# Mutating a minibinder against an Alteromonadales O-methyltransferase

The target is an O-methyltransferase from Alteromonadales.

Target sequence: MKYIKDTLVLSTLESLYQDASHDFKKMFPLIFKFLFSKLKPKDCQNAYLPIDKNQGEFLYDYIVSNNSKNIVEFGTSFGISTIYLAAGAREIGGHVITTELVAEKCKVAMSNFHKCNLAEFIKLKQGDALETLANYQDEIDLLVLDGWGELYLPILKLLEPRLSDGALVYADNASFPGMRPYMAYVTEKSENFETKIVKVKKGKVAVSTYRAQ

Starting minibinder, 94 residues: SNLSPEEQAARAKRAAELIEDLVDLAEEVFNKFDAKVDAGLPTDIEANVDELQSAYDKILDHLNGEDLGELPTKLLELGEILHEQRDARAAARQ

Computed backbone of the complex, before any changes:
Amino acid sequence: MKYIKDTLVLSTLESLYQDASHDFKKMFPLIFKFLFSKLKPKDCQNAYLPIDKNQGEFLYDYIVSNNSKNIVEFGTSFGISTIYLAAGAREIGGHVITTELVAEKCKVAMSNFHKCNLAEFIKLKQGDALETLANYQDEIDLLVLDGWGELYLPILKLLEPRLSDGALVYADNASFPGMRPYMAYVTEKSENFETKIVKVKKGKVAVSTYRAQ
Amino acid sequence: SNLSPEEQAARAKRAAELIEDLVDLAEEVFNKFDAKVDAGLPTDIEANVDELQSAYDKILDHLNGEDLGELPTKLLELGEILHEQRDARAAARQ
């Protein structure tokens, strides 16, 4: 398994995980309050549940080992997953296109990308993913879905024509009810995906391989 | 970690049990809250939050920060399920 060796990237990630852990402990009263209000989990999800280190290391190893040059991510948040993707892309001469709705998250993410010298491998598009990705025309070797689960299927359908044969689709939070249409599509309705549900420290991930017909 | 594989497994099992206990309590507290809402009775969200916060604080004494594992995901997943069910009941009444 291949690992990130760039100490600036590693120290930036460590700092981001420490910030997320600290903010996370403060967020439990808010999470409990959300149980009793009609607020949607999207207001908290990307801020409080970054991918874990093992997930990030899997994505890095996958990119480098499979030469995944064209990488698209839905859900930048503060940039933890994007940094793993871009570190891999840098090793193989690829790039990452990532999209985030919230302007303040975009500003923080770009600052983090600059801190670890990965900004030149990342194109961050601010806005609704269905709009920011609507005109994407290149092949996609790796698609990472790490945002609002109800958007996973619309985004997949938008981008499916661009998936290369053997492309990987990595969809976090596979057990969430909002993902039911997505899960039905990639496990039952489409013949173009071979899907495995993988248990990770924080829950379940749907890992799908695209097979062109 | 310096823990043996058996000690790591035992620690993970205890953490998983404590996490499930908190999730079960959250569902129980929500169901009581929701029954009061359905009956048009007064509710006290702050008291419900305090009850869950107290339970979480006790669990935290037995977990390192890194052992929070699935807890945030399970709580958010539970919240989505409960709100979906509540929205469906409200729509059926309309």

All structures and outcomes below are computed predictions, and none has been tested experimentally.

## Around target Phe24, Phe28 and Phe32

The first candidate combines F33I and P72M. In the starting design, binder Phe33 rests against target Phe36, and binder Pro72 against target Phe24 and Leu49. Predicted binding is reduced. The variant cannot be placed confidently on the target, so its contacts are unknown, but losing an aromatic partner for Phe36 is one plausible cost.

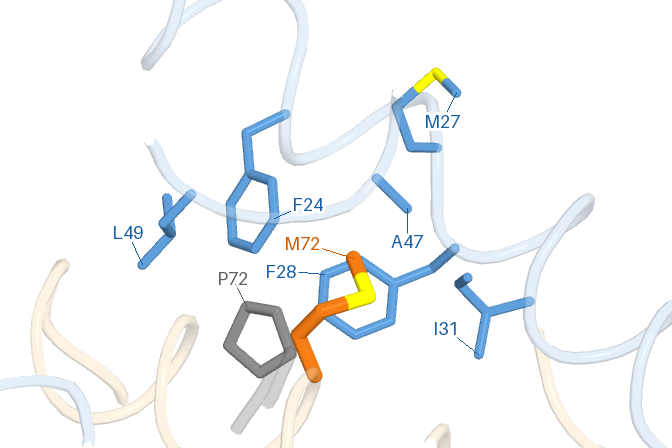
P72M, with the old side chain in gray, the new one in orange and target residues, including Phe24, Phe28 and Leu49, in blue. Each close-up shows one of several predicted models, with close polar atoms joined by dashes; a bond that most other predictions lack is treated as absent in the text.

Next come L22S and L68Y. Binder Leu22, in helix 1, has no consistent target contact, while Leu68, in helix 3, touches target Phe24 and Phe28. The pair is expected to hurt considerably, and no reliable complex emerges. Serine forms helices less readily than leucine, so the binder's own fold may suffer.

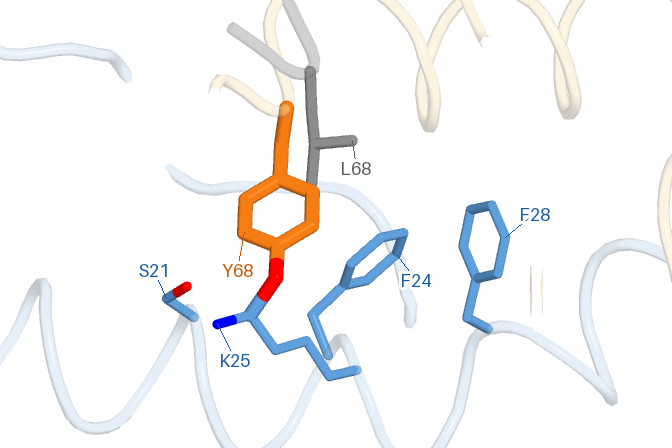
L68Y beside target Phe24, Lys25 and Phe28.

Y56L and L75Y alter binder Tyr56 in helix 2 and Leu75 in helix 3. Both meet target Phe28 and Phe32, and Leu75 also reaches target Ile31. This candidate is expected to be a much weaker binder. Its placement is uncertain, but exchanging a ring and a branched chain could spoil their shared fit.

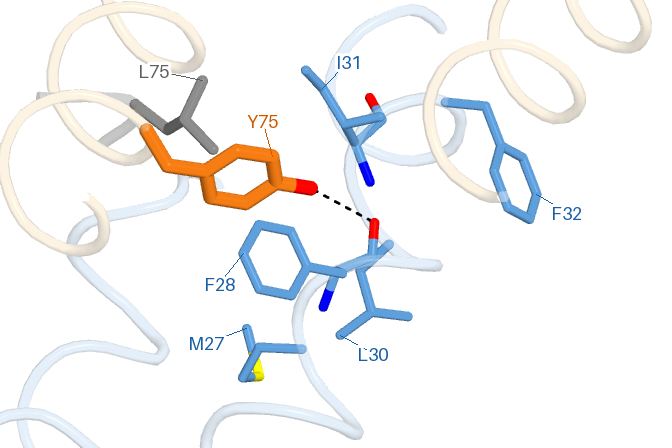
L75Y near target Phe28, Ile31 and Phe32.

Q53I replaces a helix 2 glutamine lying against target Phe32, and L68K replaces the leucine beside target Phe24 and Phe28. Together they are predicted to impair binding severely, leaving no dependable pose. Burying a charge among aromatic rings may be costly, although neither mutation is tested alone.

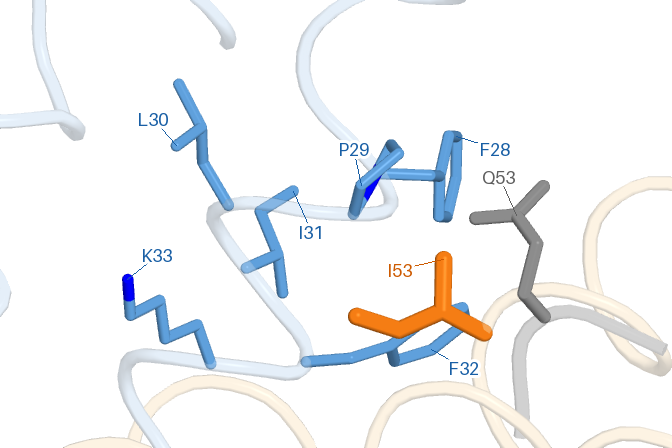
Q53I, laid onto the earlier design's pose, near target Phe28, Phe32 and Lys33.

## Target Phe36 and the stretch from Ser175 to Arg180

L68M changes the same leucine, now alongside E77H. Binder Glu77 hydrogen-bonds to target Ser175 and touches target Phe176. Predicted binding is greatly reduced. Loss of the hydrogen bond could contribute, but the modelled complex is too uncertain to show it.

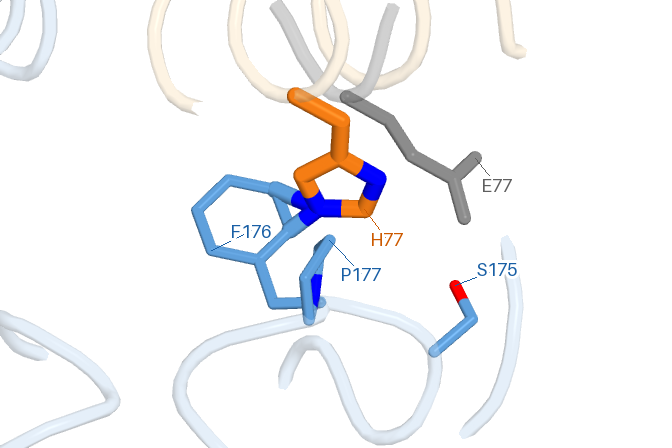
E77H beside target Ser175, Phe176 and Pro177.

The next candidate carries I45F, at a helix 2 contact with target Phe36, and L75I, at the contact with target Phe28, Ile31 and Phe32. It is expected to be a weaker binder and has no well-defined pose. Both positions stay hydrophobic, which suggests that shape matters for at least one.

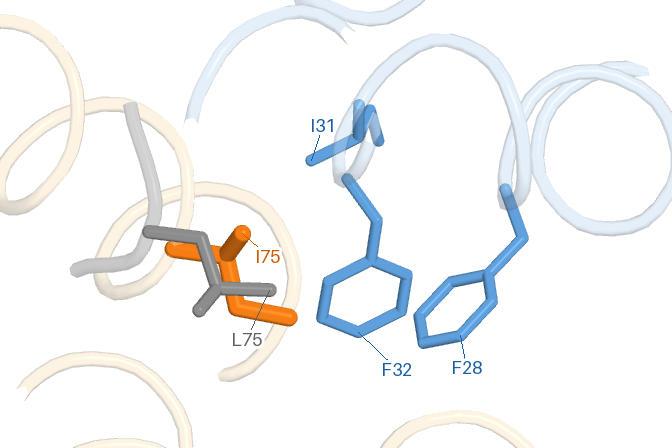
L75I with target Phe28, Ile31 and Phe32.

V29S and N48Y change binder Val29 and Asn48, which reach target Phe36 from helices 1 and 2. They are predicted to destabilize the complex, and its arrangement becomes unclear. Serine may cover the ring poorly, or tyrosine may crowd it.

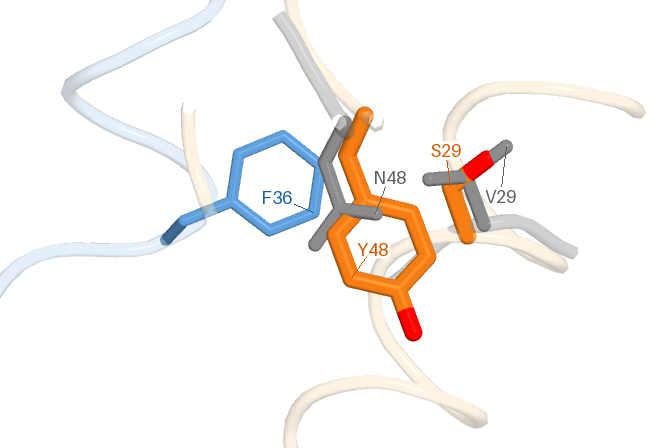
V29S and N48Y around target Phe36.

F30T removes a binder ring touching target Leu35 and Phe36, while E84D shortens the glutamate that forms a salt bridge with target Arg180. The combination is expected to hurt badly and yields no trustworthy pose. Lost packing or an aspartate too short for the bridge could be responsible.

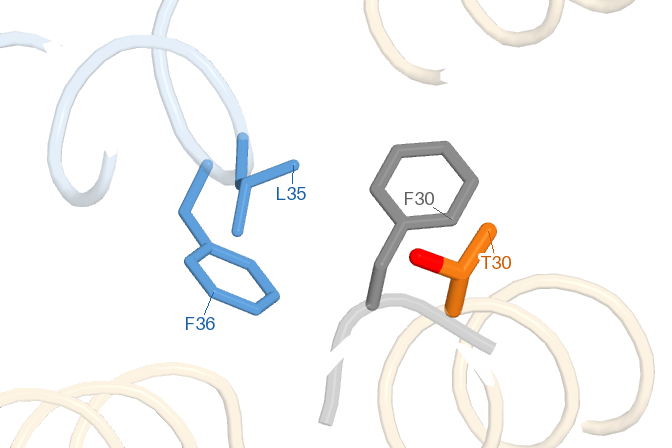
F30T next to target Leu35 and Phe36.

## Along binder helix 3

F30A and P72F, again made in the starting design, replace the ring against target Leu35 and Phe36 and the proline against target Phe24 and Leu49. Predicted binding is improved, and this candidate becomes the working design. Binder Ala30 only grazes the old partners, but Phe72 meets target Phe24, Met27, Phe28, Ile31, Leu49 and Phe176. Elsewhere, binder His83 gains target Lys38, and binder Glu70 loses its salt bridge to target Lys199. Broader packing, or relief from a helical proline, may outweigh the losses.

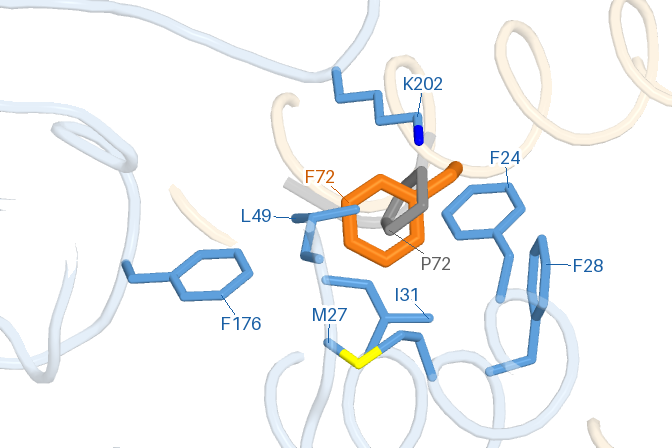
P72F among target Phe24, Met27, Phe28, Ile31, Leu49 and Phe176.

L68H and E80M follow. Binder Leu68 now touches target Phe24, Lys25 and Phe28, and binder Glu80 hydrogen-bonds to target Ser175. The pair is predicted to stabilize the complex, and both are kept. His68 retains only Lys25, while Met80 lies against target Phe34, Trp148, Phe176 and Pro177, a nonpolar patch that probably suits methionine better than a carboxylate. New salt bridges from binder Asp67 and Glu70 to target Lys201 may also contribute.

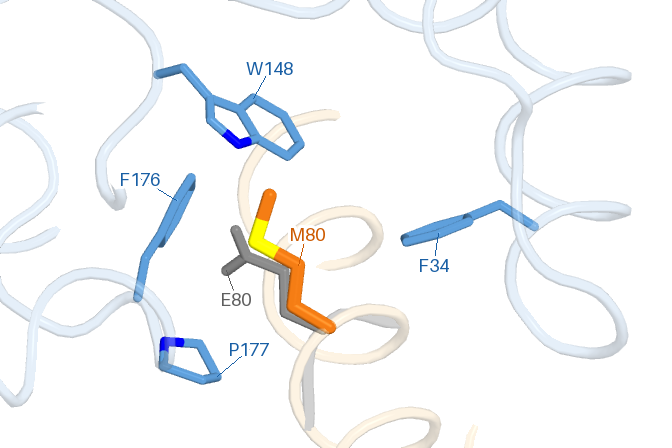
E80M, with the old binder laid onto the new pose, near target Phe34, Trp148, Phe176 and Pro177.

E70W and E77L replace two binder glutamates, the first paired with target Lys201 and the second hydrogen-bonded to target Ser175. Predicted binding is sharply reduced. Trp70 finds no lasting partner, Leu77 touches only target Phe176, and binder Ile81 loses target Pro177. Hydrophobic bulk apparently cannot replace the polar interactions.

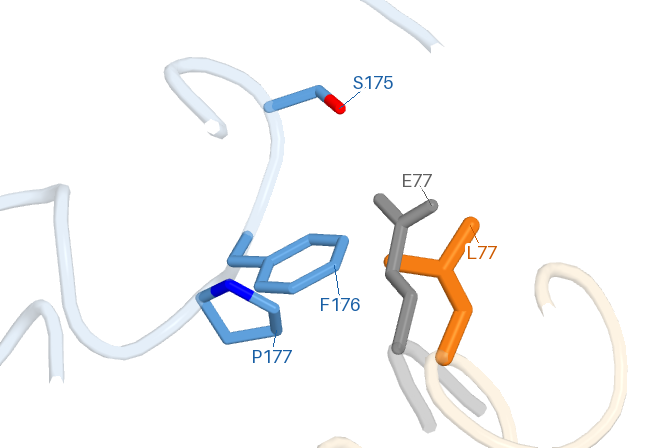
E77L beside target Ser175, Phe176 and Pro177.

G69A adds a methyl group where the binder brushes target Phe24 and Leu49, and T73N changes a threonine touching target Phe176 and Lys202. This candidate is expected to be a far weaker binder. Ala69 now presses on Phe24, while Asn73 keeps Lys202 but loses Phe176. Crowding at 69 or loss of threonine's methyl group could explain the result.

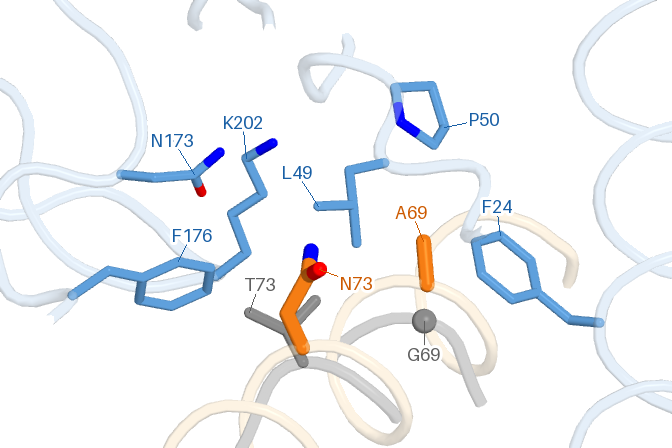
T73N and G69A near target Phe24, Leu49, Phe176 and Lys202.

D67N neutralizes the binder aspartate paired with target Lys201, and G69N enlarges the glycine near target Phe24 and Leu49. They are predicted to impair binding. Asn67 has no stable contact, and Asn69 scarcely reaches Phe24. Binder Glu70, His68 and Phe72 also lose target Lys201, Lys25 and Phe24, respectively, suggesting that this end of the helix loosens.

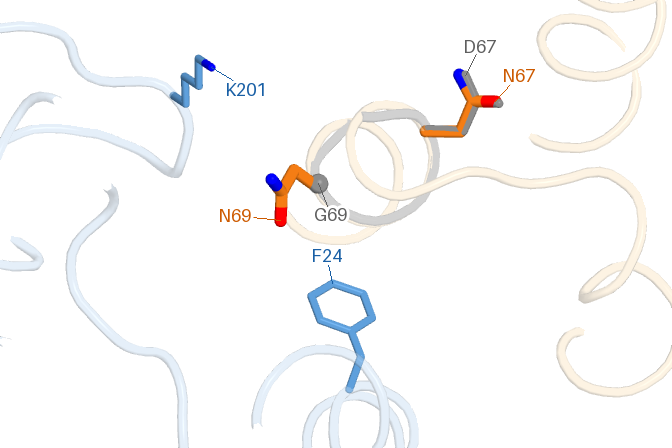
G69N and D67N, with the old binder laid onto the new pose, near target Phe24 and Lys201.

## The target helix from Phe24 to Phe36 and its neighbors

F33L replaces the binder ring against target Phe36, and R86Q replaces an arginine hydrogen-bonded to the backbone of target Leu35. The pair is expected to hurt substantially, with no convincing pose. Glutamine may lack the necessary reach, and the earlier F33I candidate also fits a preference for a ring at 33.

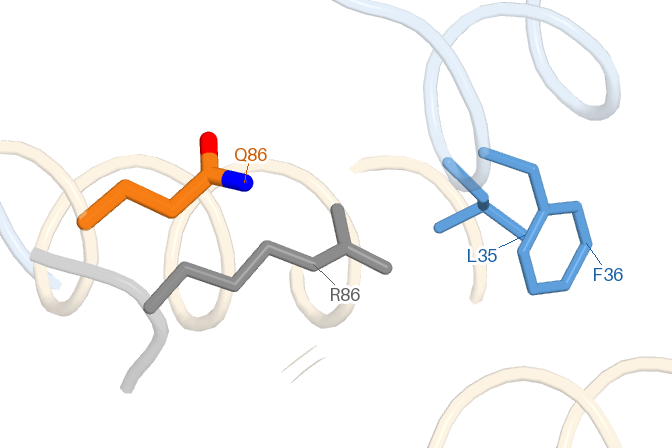
R86Q near target Leu35 and Phe36.

F72A trims the binder ring currently touching target Phe24, Met27, Phe28, Ile31 and Ala47. It comes with Q85R, at a helix 3 position without a regular target partner. The pair is expected to help and enters the working design. Ala72 still meets Phe24 and Phe28, Arg85 remains unengaged, and binder Leu60 gains target Lys25. These contacts do not readily explain the gain, but a large residue at 72 appears unnecessary.

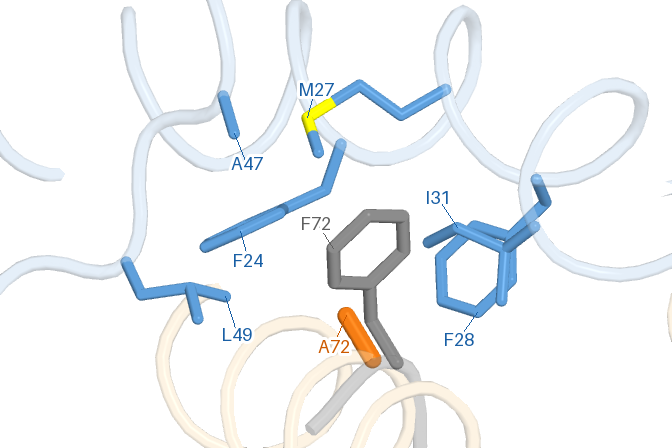
F72A among target Phe24, Met27, Phe28, Ile31 and Ala47.

E66L and M80Q come next. Binder Glu66 touches target Lys201 and hydrogen-bonds to the backbone of target Lys53, but lies near the like-charged target Asp52. Binder Met80 contacts target Phe34, Phe176 and Pro177. The mutations are predicted to destabilize the complex greatly, and its geometry is unresolved. Any relief of repulsion may be outweighed by a lost hydrogen bond or an amide in the nonpolar patch.

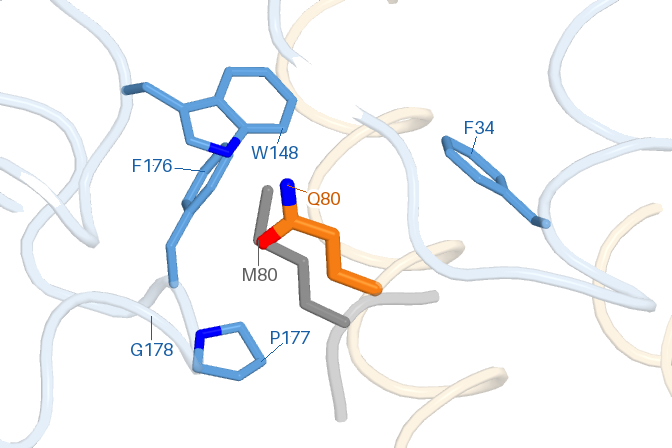
M80Q near target Phe34, Trp148, Phe176 and Pro177.

H68V changes the binder histidine now against target Phe24, while K74E reverses a charge just within reach of target Lys201 and Lys202. Predicted binding is strongly reduced. Val68 touches target Phe24 and Phe28, Glu74 skims Lys201, and binder Leu76 trades target Leu49 for Ala47. The contacts offer no clear cause, though valine's low helix propensity may matter.

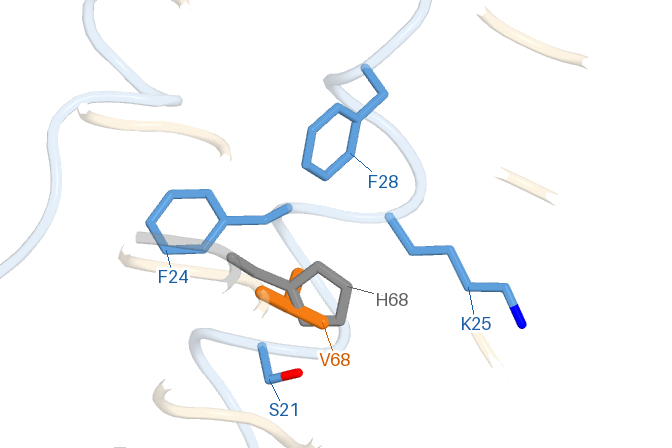
H68V beside target Phe24, Lys25 and Phe28.

## What the target asks of a binder

The best design overall carries F30A, L68H, P72A, E80M and Q85R. Its interface is modelled with confidence, and it is expected to be a much stronger binder than the starting design.

Final sequence: SNLSPEEQAARAKRAAELIEDLVDLAEEVANKFDAKVDAGLPTDIEANVDELQSAYDKILDHLNGEDHGELATKLLELGMILHERRDARAAARQ

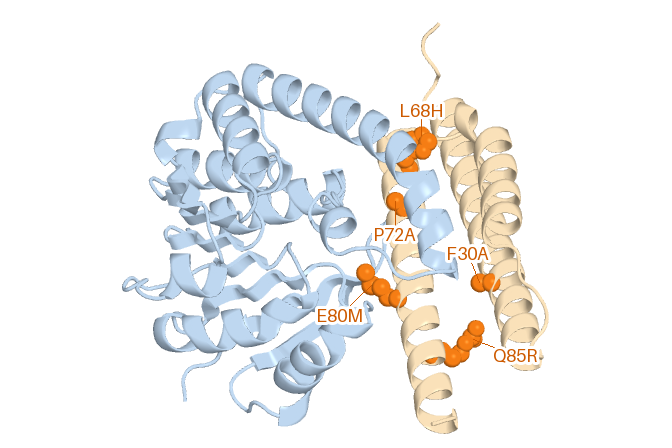
The final complex, with the target in pale blue, the binder in pale orange and side chains that differ from the start as orange spheres.

Because every candidate pairs two mutations, preferences at single positions are inferences. The predictions favor closely fitted, largely nonpolar cover for the target's phenylalanines. Binder Val29, Phe33, Ile45, Asn48, Val49 and Leu52 surround target Phe36, while binder Tyr56 and Leu75 span target Phe28 and Phe32. Alanine suffices at binder positions 30 and 72. Methionine at 80, facing target Phe34, Phe176 and Pro177, is favored together with histidine at 68.

The predictions also favor keeping binder Gly69 and Thr73, along with the polar links of helix 3: Glu66 to the target Lys53 backbone, Asp67 and Glu70 to target Lys201, Glu77 to target Ser175, Glu84 to target Arg180, and Arg86 to the target Leu35 backbone. They argue against trading these links for hydrophobic bulk, shortening the side chains that make them, or reshaping the packing around target Phe28 and Phe32 at binder positions 56 and 75.